# Fitting a minibinder to an HTH crp-type domain

The surface covered by this binder runs from a loop bearing an exposed phenylalanine across neighbouring strands, with acidic side chains around its edge. It belongs to an HTH crp-type domain-containing protein from the Asgard group. The binder, 83 residues long, meets it mainly with its first and third helices.

Target sequence: MTMIQELLLVNITKNCFSTYSSRLIFTLISKSDFCTRNELADWTGFSSITISRYVQEFGKASLIENAPGIVYLSDFGKKVFESLGDLFQKEIEIANNINYDL

Starting binder: MTLEEVRKQISDHLHRLHRHRGNSAKLKRLLREHGRFARRVRRQARRRGFPNPALERRLLRHAGLVTDAIKQAIAEAEAAEAQ

The two are predicted to dock like this:
């Protein structure tokens, strides 16, 4: 990992993953492969406004792609999730216990 | 097909949509491939169904959303190419 990549990951962590809610939503997008904002709201219990705010922030950071009605990780977002794996360990455990088939 | 195979195919088509953004020719090929896939899944759902009805409904809805997303990406790519 280069110095530039390390500085980018530090900046992304500060800007996008500073809260439990942000880390959980990003983890659920990764673990579900693809989802809707309504599914994120159903799985987390967070408001639609909270979901939309984080999805928009992830989009601005190029971490996700936002097709009409469907959210999934970009190639960059996948690399970030893998590179920061330890950051998301608690959220991964939570995500493993969610029934994605609601 | 199994529901897991359906999920993986949807995921593959979404990532190809991302990779081919701006390239209308590749996106049109993807739309045709996705269309054949989606018709196959819908046919199976009608004839036999899948073991998990909730997951079936979710994946059918997502397959439809991917169709719309590819069509939008084609329109965007064609507009950019016309400039």
């Amino acid at each position: 990992m280069t110095m530039i990549q390390e500085l980018l990951l530090v900046n992304i962590t500060k800007n996008c993953f500073s809260t439990y809610s942000s880390r959980l939503i990003f983890t659920l997008i990764s673990k579900s492969d693809f989802c809707t904002r309504n599914e994120l709201a159903d799985w987390t219990g967070f408001s639609s406004i909270t979901i939309s705010r984080y999805v928009q922030e992830f989009g601005k950071a190029s971490l996700i792609e936002n097709a009409p009605g469907i959210v999934y990780l970009s190639d960059f977002g996948k690399k970030v999730f893998e590179s920061l794996g330890d950051l998301f360990q608690k959220e991964i455990e939570i995500a493993n216990n969610i029934n994605y088939d609601l | 097909m199994t529901l897991e195979e359906v999920r993986k195919q949807i995921s593959d088509h979404l990532h190809r949509l991302h990779r081919h953004r701006g390239n209308s020719a590749k996106l049109k090929r993807l739309l045709r491939e996705h269309g054949r896939f989606a018709r196959r899944v819908r046919r199976q759902a009608r004839r036999r169904g899948f073991p998990n009805p909730a997951l079936e409904r979710r994946l059918l809805r997502h397959a439809g959303l991917v169709t719309d997303a590819i069509k939008q990406a084609i329109a965007e790519a064609e507009a950019a190419e016309a400039q």

Every gain, loss and tie described here, like every structure, is a computed estimate and not a measurement. Each mutant is made from and compared with the parent sequence, meaning the best design so far. Swaps are always in the binder, and target residues are marked as such.

## Arg19→Leu and Arg58→Glu

Arg19, in helix 1, forms a salt bridge with target Asp75. Arg58, in helix 3, pairs with target Glu39, hydrogen-bonds to the target's Phe34 backbone and rests against its Trp43. Would you rate these swaps as positive, negative or null for affinity?

Strongly negative, by prediction, and no reliable bound arrangement emerges. Both salt bridges lose their positive partner, and Glu58 may repel target Glu39, though the effects cannot be separated.

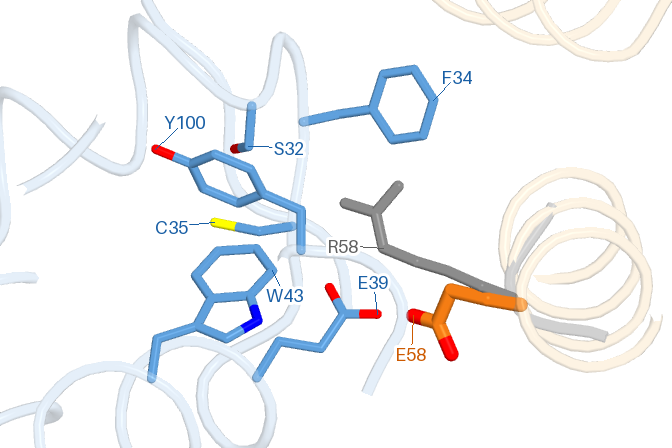
Arg58→Glu laid onto the parent's pose near target Phe34, Glu39 and Trp43, with the old side chain gray, the new one orange and target residues blue. In every panel, a dashed line is a polar contact in that particular model; only those that persist from model to model count as bonds in the text.

## His18→Asn, Leu55→Lys and Arg58→Met

His18 hydrogen-bonds to target Glu65, Leu55 lies against target Asp101, and Arg58 pairs with target Glu39. Would this mutant bind less well than the parent sequence?

Yes, it is expected to, and its placement is uncertain. Methionine cannot replace the arginine's salt bridge, which is one plausible cause among the three swaps.

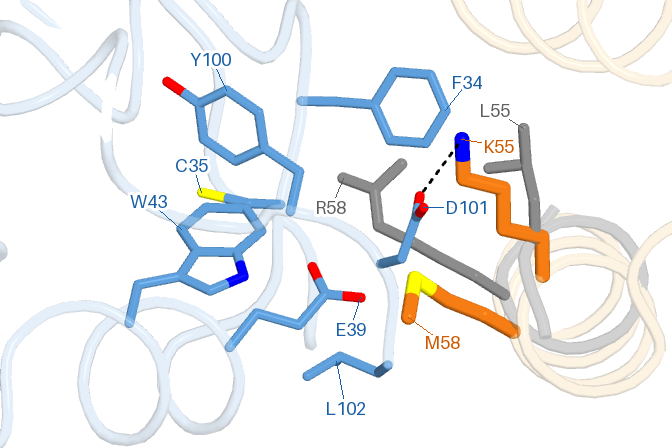
Arg58→Met and Leu55→Lys near target Phe34, Glu39, Trp43 and Asp101.

## Ile10→Met

Ile10, in helix 1, sits against the ring of target Phe34. Does methionine leave binding intact?

No, predicted binding is badly impaired, with no dependable docking. Both residues are hydrophobic, so the compact, branched shape of isoleucine probably matters.

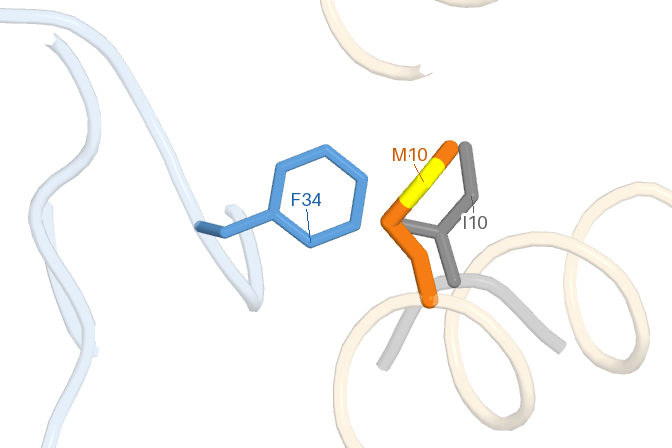
Ile10→Met beside target Phe34.

## Ala69→Val

Ala69, in helix 3, touches target Ala67. Which tag fits valine here: better, worse or tie?

Worse, as computed, and the binder's position becomes unclear. This close approach may leave too little room for two extra methyl groups.

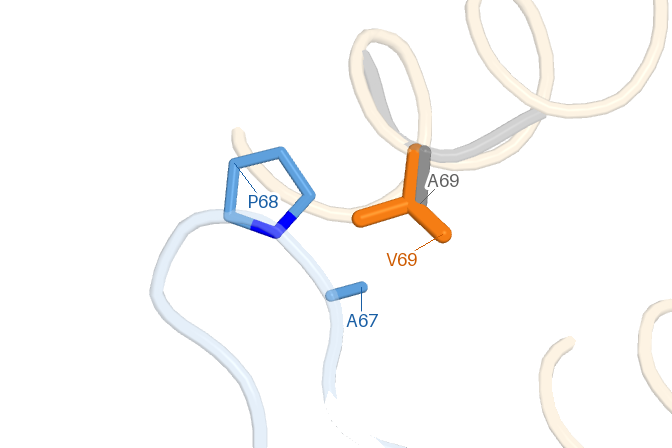
Ala69→Val beside target Ala67 and Pro68.

## Ile10→Gln

This swap puts an amide where Ile10 meets target Phe34. Does the mutant bind less well than the parent sequence?

Yes, far less well in the prediction, which offers no trustworthy complex. Polarity may contribute, but methionine also fails here, suggesting that long, unbranched side chains fit poorly.

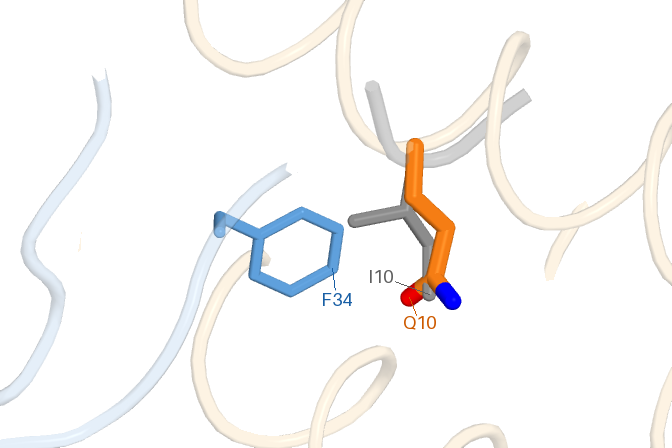
Ile10→Gln beside target Phe34.

## Leu59→Asn

Leu59 reaches target Phe34 from helix 3. Is asparagine positive, negative or null for affinity?

About null, by prediction, so the parent sequence stays. Asn59 makes no lasting contact and some packing elsewhere is lost, while binder Arg7 gains a hydrogen bond to the target's Phe34 backbone. Either that compensates, or Leu59 contributes little.

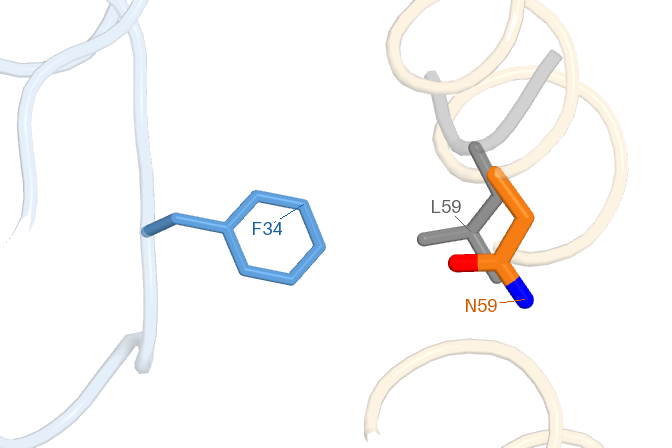
Leu59→Asn beside target Phe34.

## Leu14→Met and Arg19→His

Leu14, in helix 1, nestles among target Phe34, Ile70 and Tyr72, and its backbone hydrogen-bonds to that tyrosine. Arg19 pairs with target Asp75. Would this mutant bind less well?

Yes, modelled binding is weaker, and the contacts cannot be read reliably. Histidine, shorter and mostly neutral, is probably a poorer partner for aspartate, although methionine may share the blame.

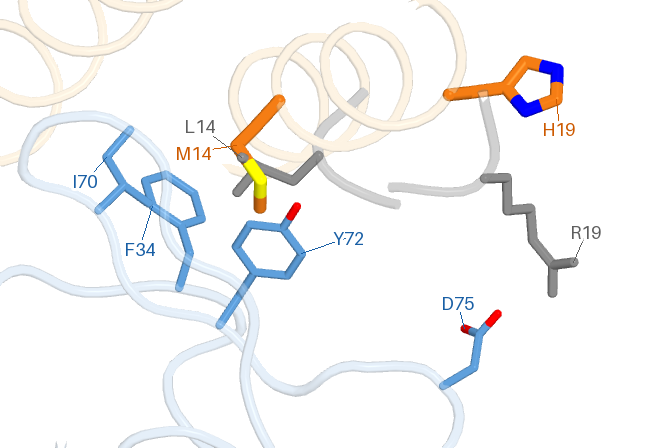
Leu14→Met and Arg19→His with target Phe34, Ile70, Tyr72 and Asp75.

## His18→Ile, Arg19→His and Ala69→Leu

His18 and Arg19 make polar links to target Glu65 and Asp75, while Ala69 meets target Ala67. Do these swaps leave binding intact?

No, computed binding falls sharply, leaving no clear pose. The mutant may both weaken the polar links and crowd a spot where valine already fares poorly.

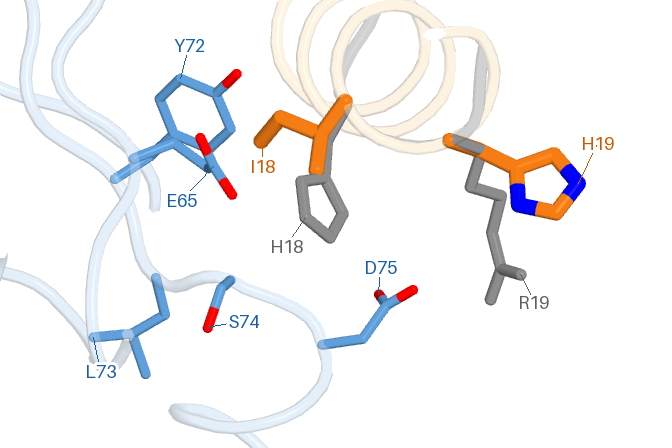
His18→Ile and Arg19→His laid onto the parent's pose near target Glu65, Tyr72 and Asp75.

## Leu14→Trp

A large indole ring replaces the leucine lying among target Phe34, Ile70 and Tyr72. Better, worse or tie?

Far better, by prediction, and this mutant becomes the parent sequence. Trp14 keeps those neighbours and also reaches target Asp33, hydrogen-bonding to its backbone. The binder shifts: its Ser11 bonds to target Asp33 and its His18 meets target Tyr72, while its Arg7 and Ser11 leave target Phe34. The broader ring and new hydrogen bonds probably outweigh the losses.

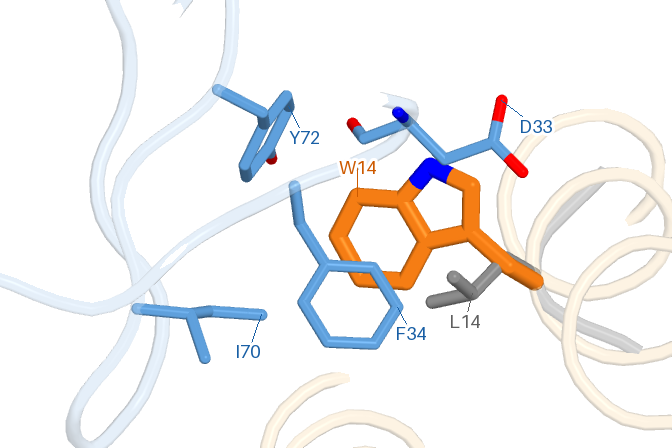
Leu14→Trp with target Asp33, Phe34, Ile70 and Tyr72, the old binder laid onto the new pose.

## His15→Tyr, Arg21→Lys and Ala54→Phe

In the new parent, His15 touches target Asp33, loop residue Arg21 hydrogen-bonds to target Tyr72, and Ala54 has no regular partner. Does this mutant bind less well?

Yes, it is predicted to bind much less well, with no settled placement. Crowding by tyrosine or loss of the arginine's reach could be responsible, but neither is tested alone.

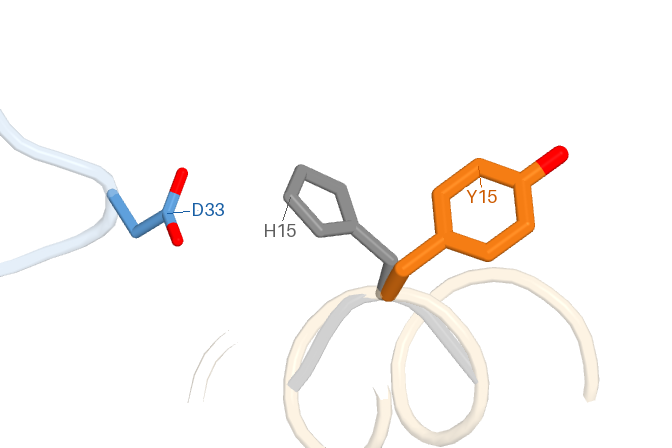
His15→Tyr laid onto the parent's pose beside target Asp33.

## His62→Phe and Leu65→Arg

In helix 3, His62 lies against target Phe34 and hydrogen-bonds to target Glu39. Leu65 covers target Gly69 and Ile70. Is this pair positive, negative or null for affinity?

Strongly negative, as modelled, and the complex is poorly defined. Phenylalanine cannot make histidine's hydrogen bond, and arginine brings charge to a nonpolar contact. Either may be costly in this parent.

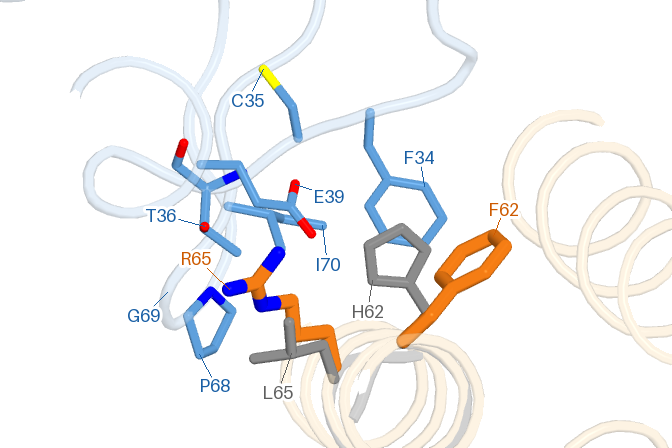
His62→Phe and Leu65→Arg laid onto the parent's pose near target Phe34, Glu39, Gly69 and Ile70.

## Leu65→Ile and Gln72→Leu

Leu65 rests on target Gly69 and Ile70, and Gln72, further along helix 3, on target Pro68. Would these swaps weaken binding?

Yes, that is the prediction. Ile65 touches target Phe34 and Ile70, but Leu72 finds no stable partner, and binder Asp68 also leaves target Pro68. Losing hold of that loop may explain the decline.

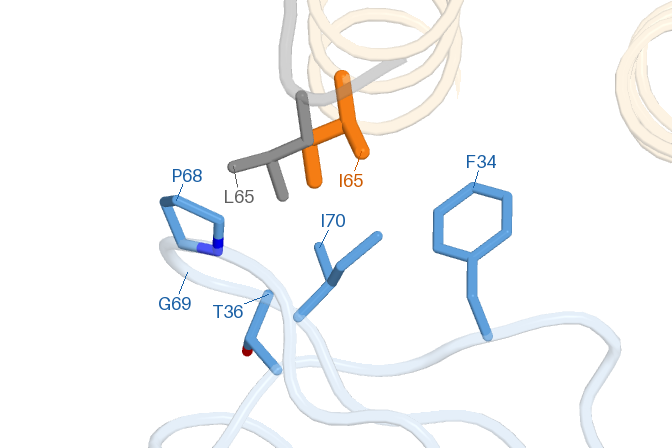
Leu65→Ile with target Phe34, Pro68, Gly69 and Ile70.

## Ala54→Arg and Leu55→Lys

Neither Ala54 nor Leu55, early in helix 3, consistently touches the target in this parent. Do two positive charges leave binding intact?

Yes, and predicted binding improves, so both swaps join the parent sequence. Lys55 lies against target Asp101, while Arg54 only grazes target Asp101 and Leu102. Attraction to this acidic end of the target is plausible, although no salt bridge appears and neither swap can take sole credit.

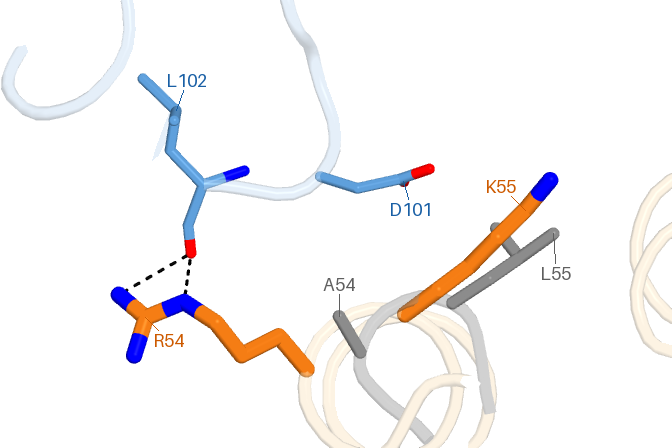
Ala54→Arg and Leu55→Lys beside target Asp101 and Leu102.

## Leu65→Arg

Arginine now comes alone, replacing the leucine over target Gly69 and Ile70. Would you tag it better, worse or tie?

Far worse, by computation, with no convincing pose. As this parent sits, the site may lack the room or the polar partner that a long, charged side chain needs.

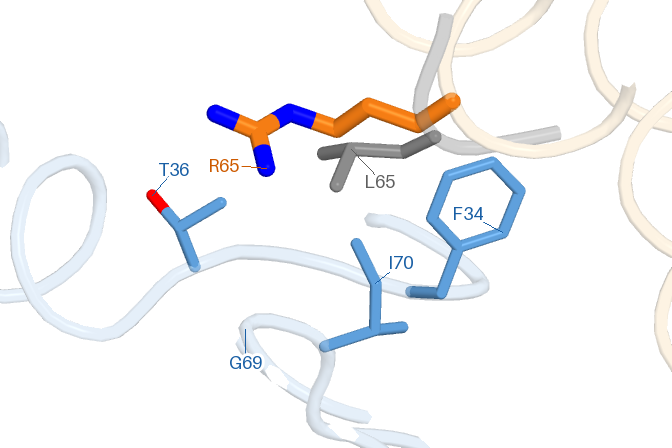
Leu65→Arg with target Phe34, Thr36, Gly69 and Ile70.

## Arg21→Lys, Arg54→Ala and His62→Asn

Arg21 brushes target Tyr72, and Arg54 the target's tail. His62 presses against target Phe34 and Glu39, hydrogen-bonding to the latter. Does this mutant bind less well?

Yes, expected binding is far weaker. Asn62 keeps the hydrogen bond and the contact with target Phe34 but no longer presses on target Glu39, while Lys21 and Ala54 have no lasting partners. Less bulk and charge may matter, though these modest changes hardly explain so large a drop.

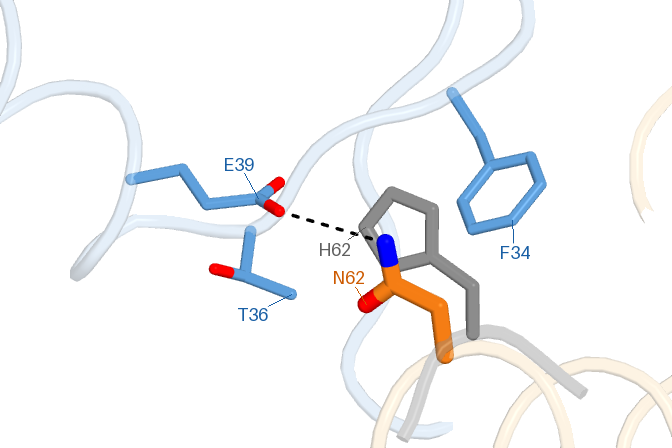
His62→Asn with target Phe34, Thr36 and Glu39.

## His62→Phe and Gly64→Thr

His62 meets target Phe34 and Glu39, whereas Gly64 makes no persistent contact. How would you rate the pair: positive, negative or null?

Strongly negative for predicted affinity, with the docking unresolved. Phe62 is shared with an earlier unsuccessful mutant, so it may fit this pose poorly, but threonine cannot be cleared.

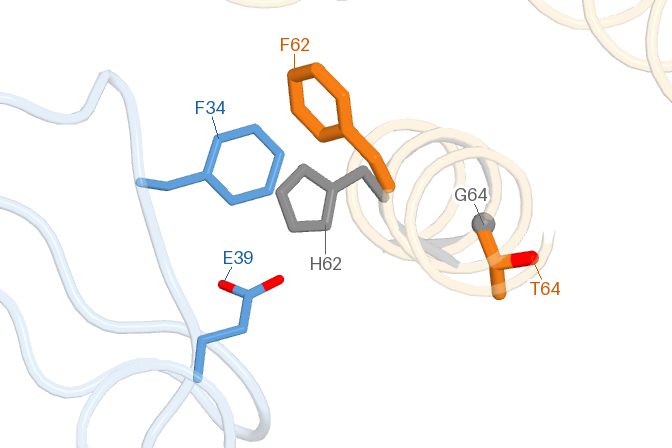
His62→Phe and Gly64→Thr laid onto the parent's pose near target Phe34 and Glu39.

## Trp14→Leu, His62→Phe and Leu65→Arg

Trp14 spans target Asp33, Phe34, Ile70 and Tyr72. His62 bonds to target Glu39, and Leu65 covers target Gly69 and Ile70. Would this mutant bind less well than the parent sequence?

No, it is predicted to bind better, and all three swaps are carried forward. The binder shifts, and Leu14 recovers its original contacts. Phe62 spreads across target Phe34, Cys35, Thr36, Glu39 and Ile70. Arg65 keeps the leucine's neighbours and hydrogen-bonds to the backbone of target Gly69, while binder Arg7 gains a salt bridge with target Asp33.

Phe62 and Arg65 fare badly in every mutant that combines either with Trp14. Restoring leucine probably allows a pose that accommodates them, so the gain belongs to the combination.

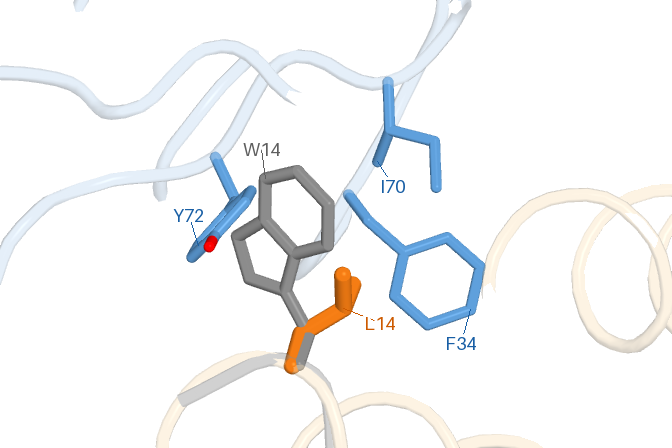
Trp14→Leu with target Phe34, Ile70 and Tyr72, the old binder laid onto the new pose.

## Phe62→Trp and Ala69→Glu

Phe62 occupies the patch between target Phe34, Glu39 and Ile70, and Ala69 just reaches target Ala67 and Pro68. Do these swaps leave binding intact?

No, modelled binding suffers greatly, and no firm pose remains. Tryptophan may overfill the patch, and glutamate, like valine and leucine before it, may be too large for position 69.

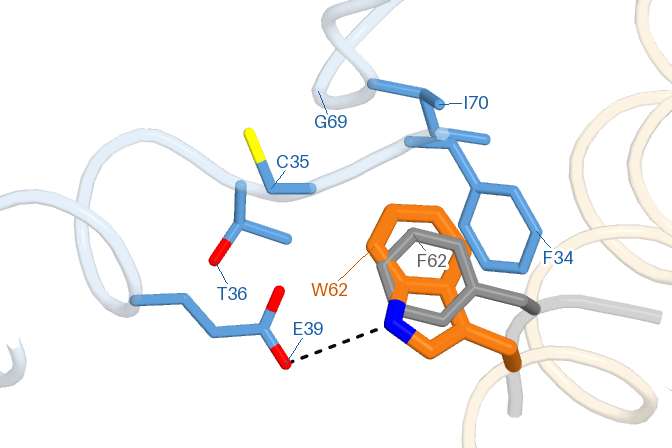
Phe62→Trp with target Phe34, Cys35, Thr36, Glu39 and Ile70.

## Ser11→Tyr, Arg21→Lys and Phe62→Gln

Ser11 touches target Asp33 and Phe34, Arg21 skims target Glu65 and Asn66, and Phe62 covers the patch beside target Phe34. Is the tag better, worse or tie?

Far worse, by prediction. Tyr11 keeps the serine's partners, and Lys21 has no steady one. Gln62 hydrogen-bonds to target Glu39 but retains packing only with target Phe34. Binder Arg65 also loses its hydrogen bond, and binder Lys55 leaves target Asp101. Losing the aromatic ring is a likely cause, though it is not isolated.

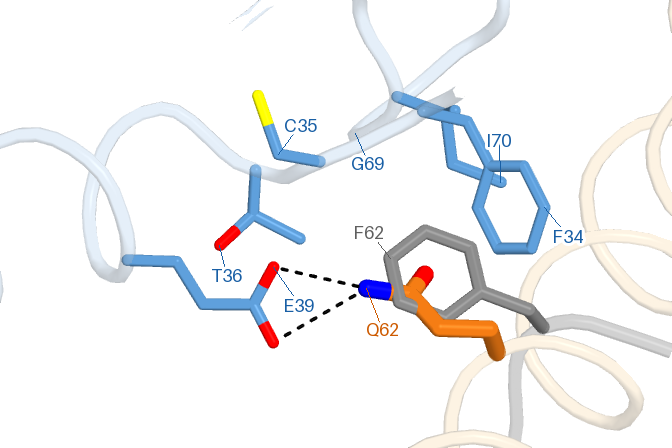
Phe62→Gln with target Phe34, Cys35, Thr36, Glu39 and Ile70.

## What this target wants from a binder

The best design overall is the Trp14→Leu, His62→Phe and Leu65→Arg mutant, predicted to bind far better than the start. Its net changes are Ala54→Arg, Leu55→Lys, His62→Phe and Leu65→Arg.

Final binder: MTLEEVRKQISDHLHRLHRHRGNSAKLKRLLREHGRFARRVRRQARRRGFPNPRKERRLLRFAGRVTDAIKQAIAEAEAAEAQ

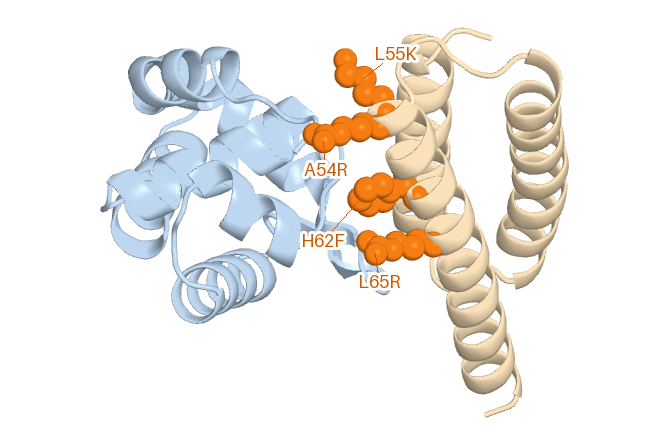
The final complex, with the target pale blue, the binder pale orange and side chains that differ from the start as orange spheres.

The predictions favor a closely fitted hydrophobic centre around target Phe34, Ile70 and Tyr72. The binder supplies it with branched Ile10, Leu14 and aromatic Phe62, while its Arg65 reaches the backbone of target Gly69. Binder positions 14, 62 and 65 are best chosen together: Trp14 goes with His62 and Leu65, and Leu14 accommodates Phe62 and Arg65. Position 59 appears more forgiving.

Around that centre, the predictions favor positive or hydrogen-bonding side chains facing the target's acids. Binder Arg7, His18, Arg19, Lys55 and Arg58 meet target Asp33, Glu65, Asp75, Asp101 and Glu39, respectively, although none of these positions is tested alone.

They disfavor flexible replacements for binder Ile10 and added bulk at position 69. On the less certain evidence of combined swaps, they also disfavor removing the binder's salt-bridging arginines, or placing an amide or tryptophan at position 62.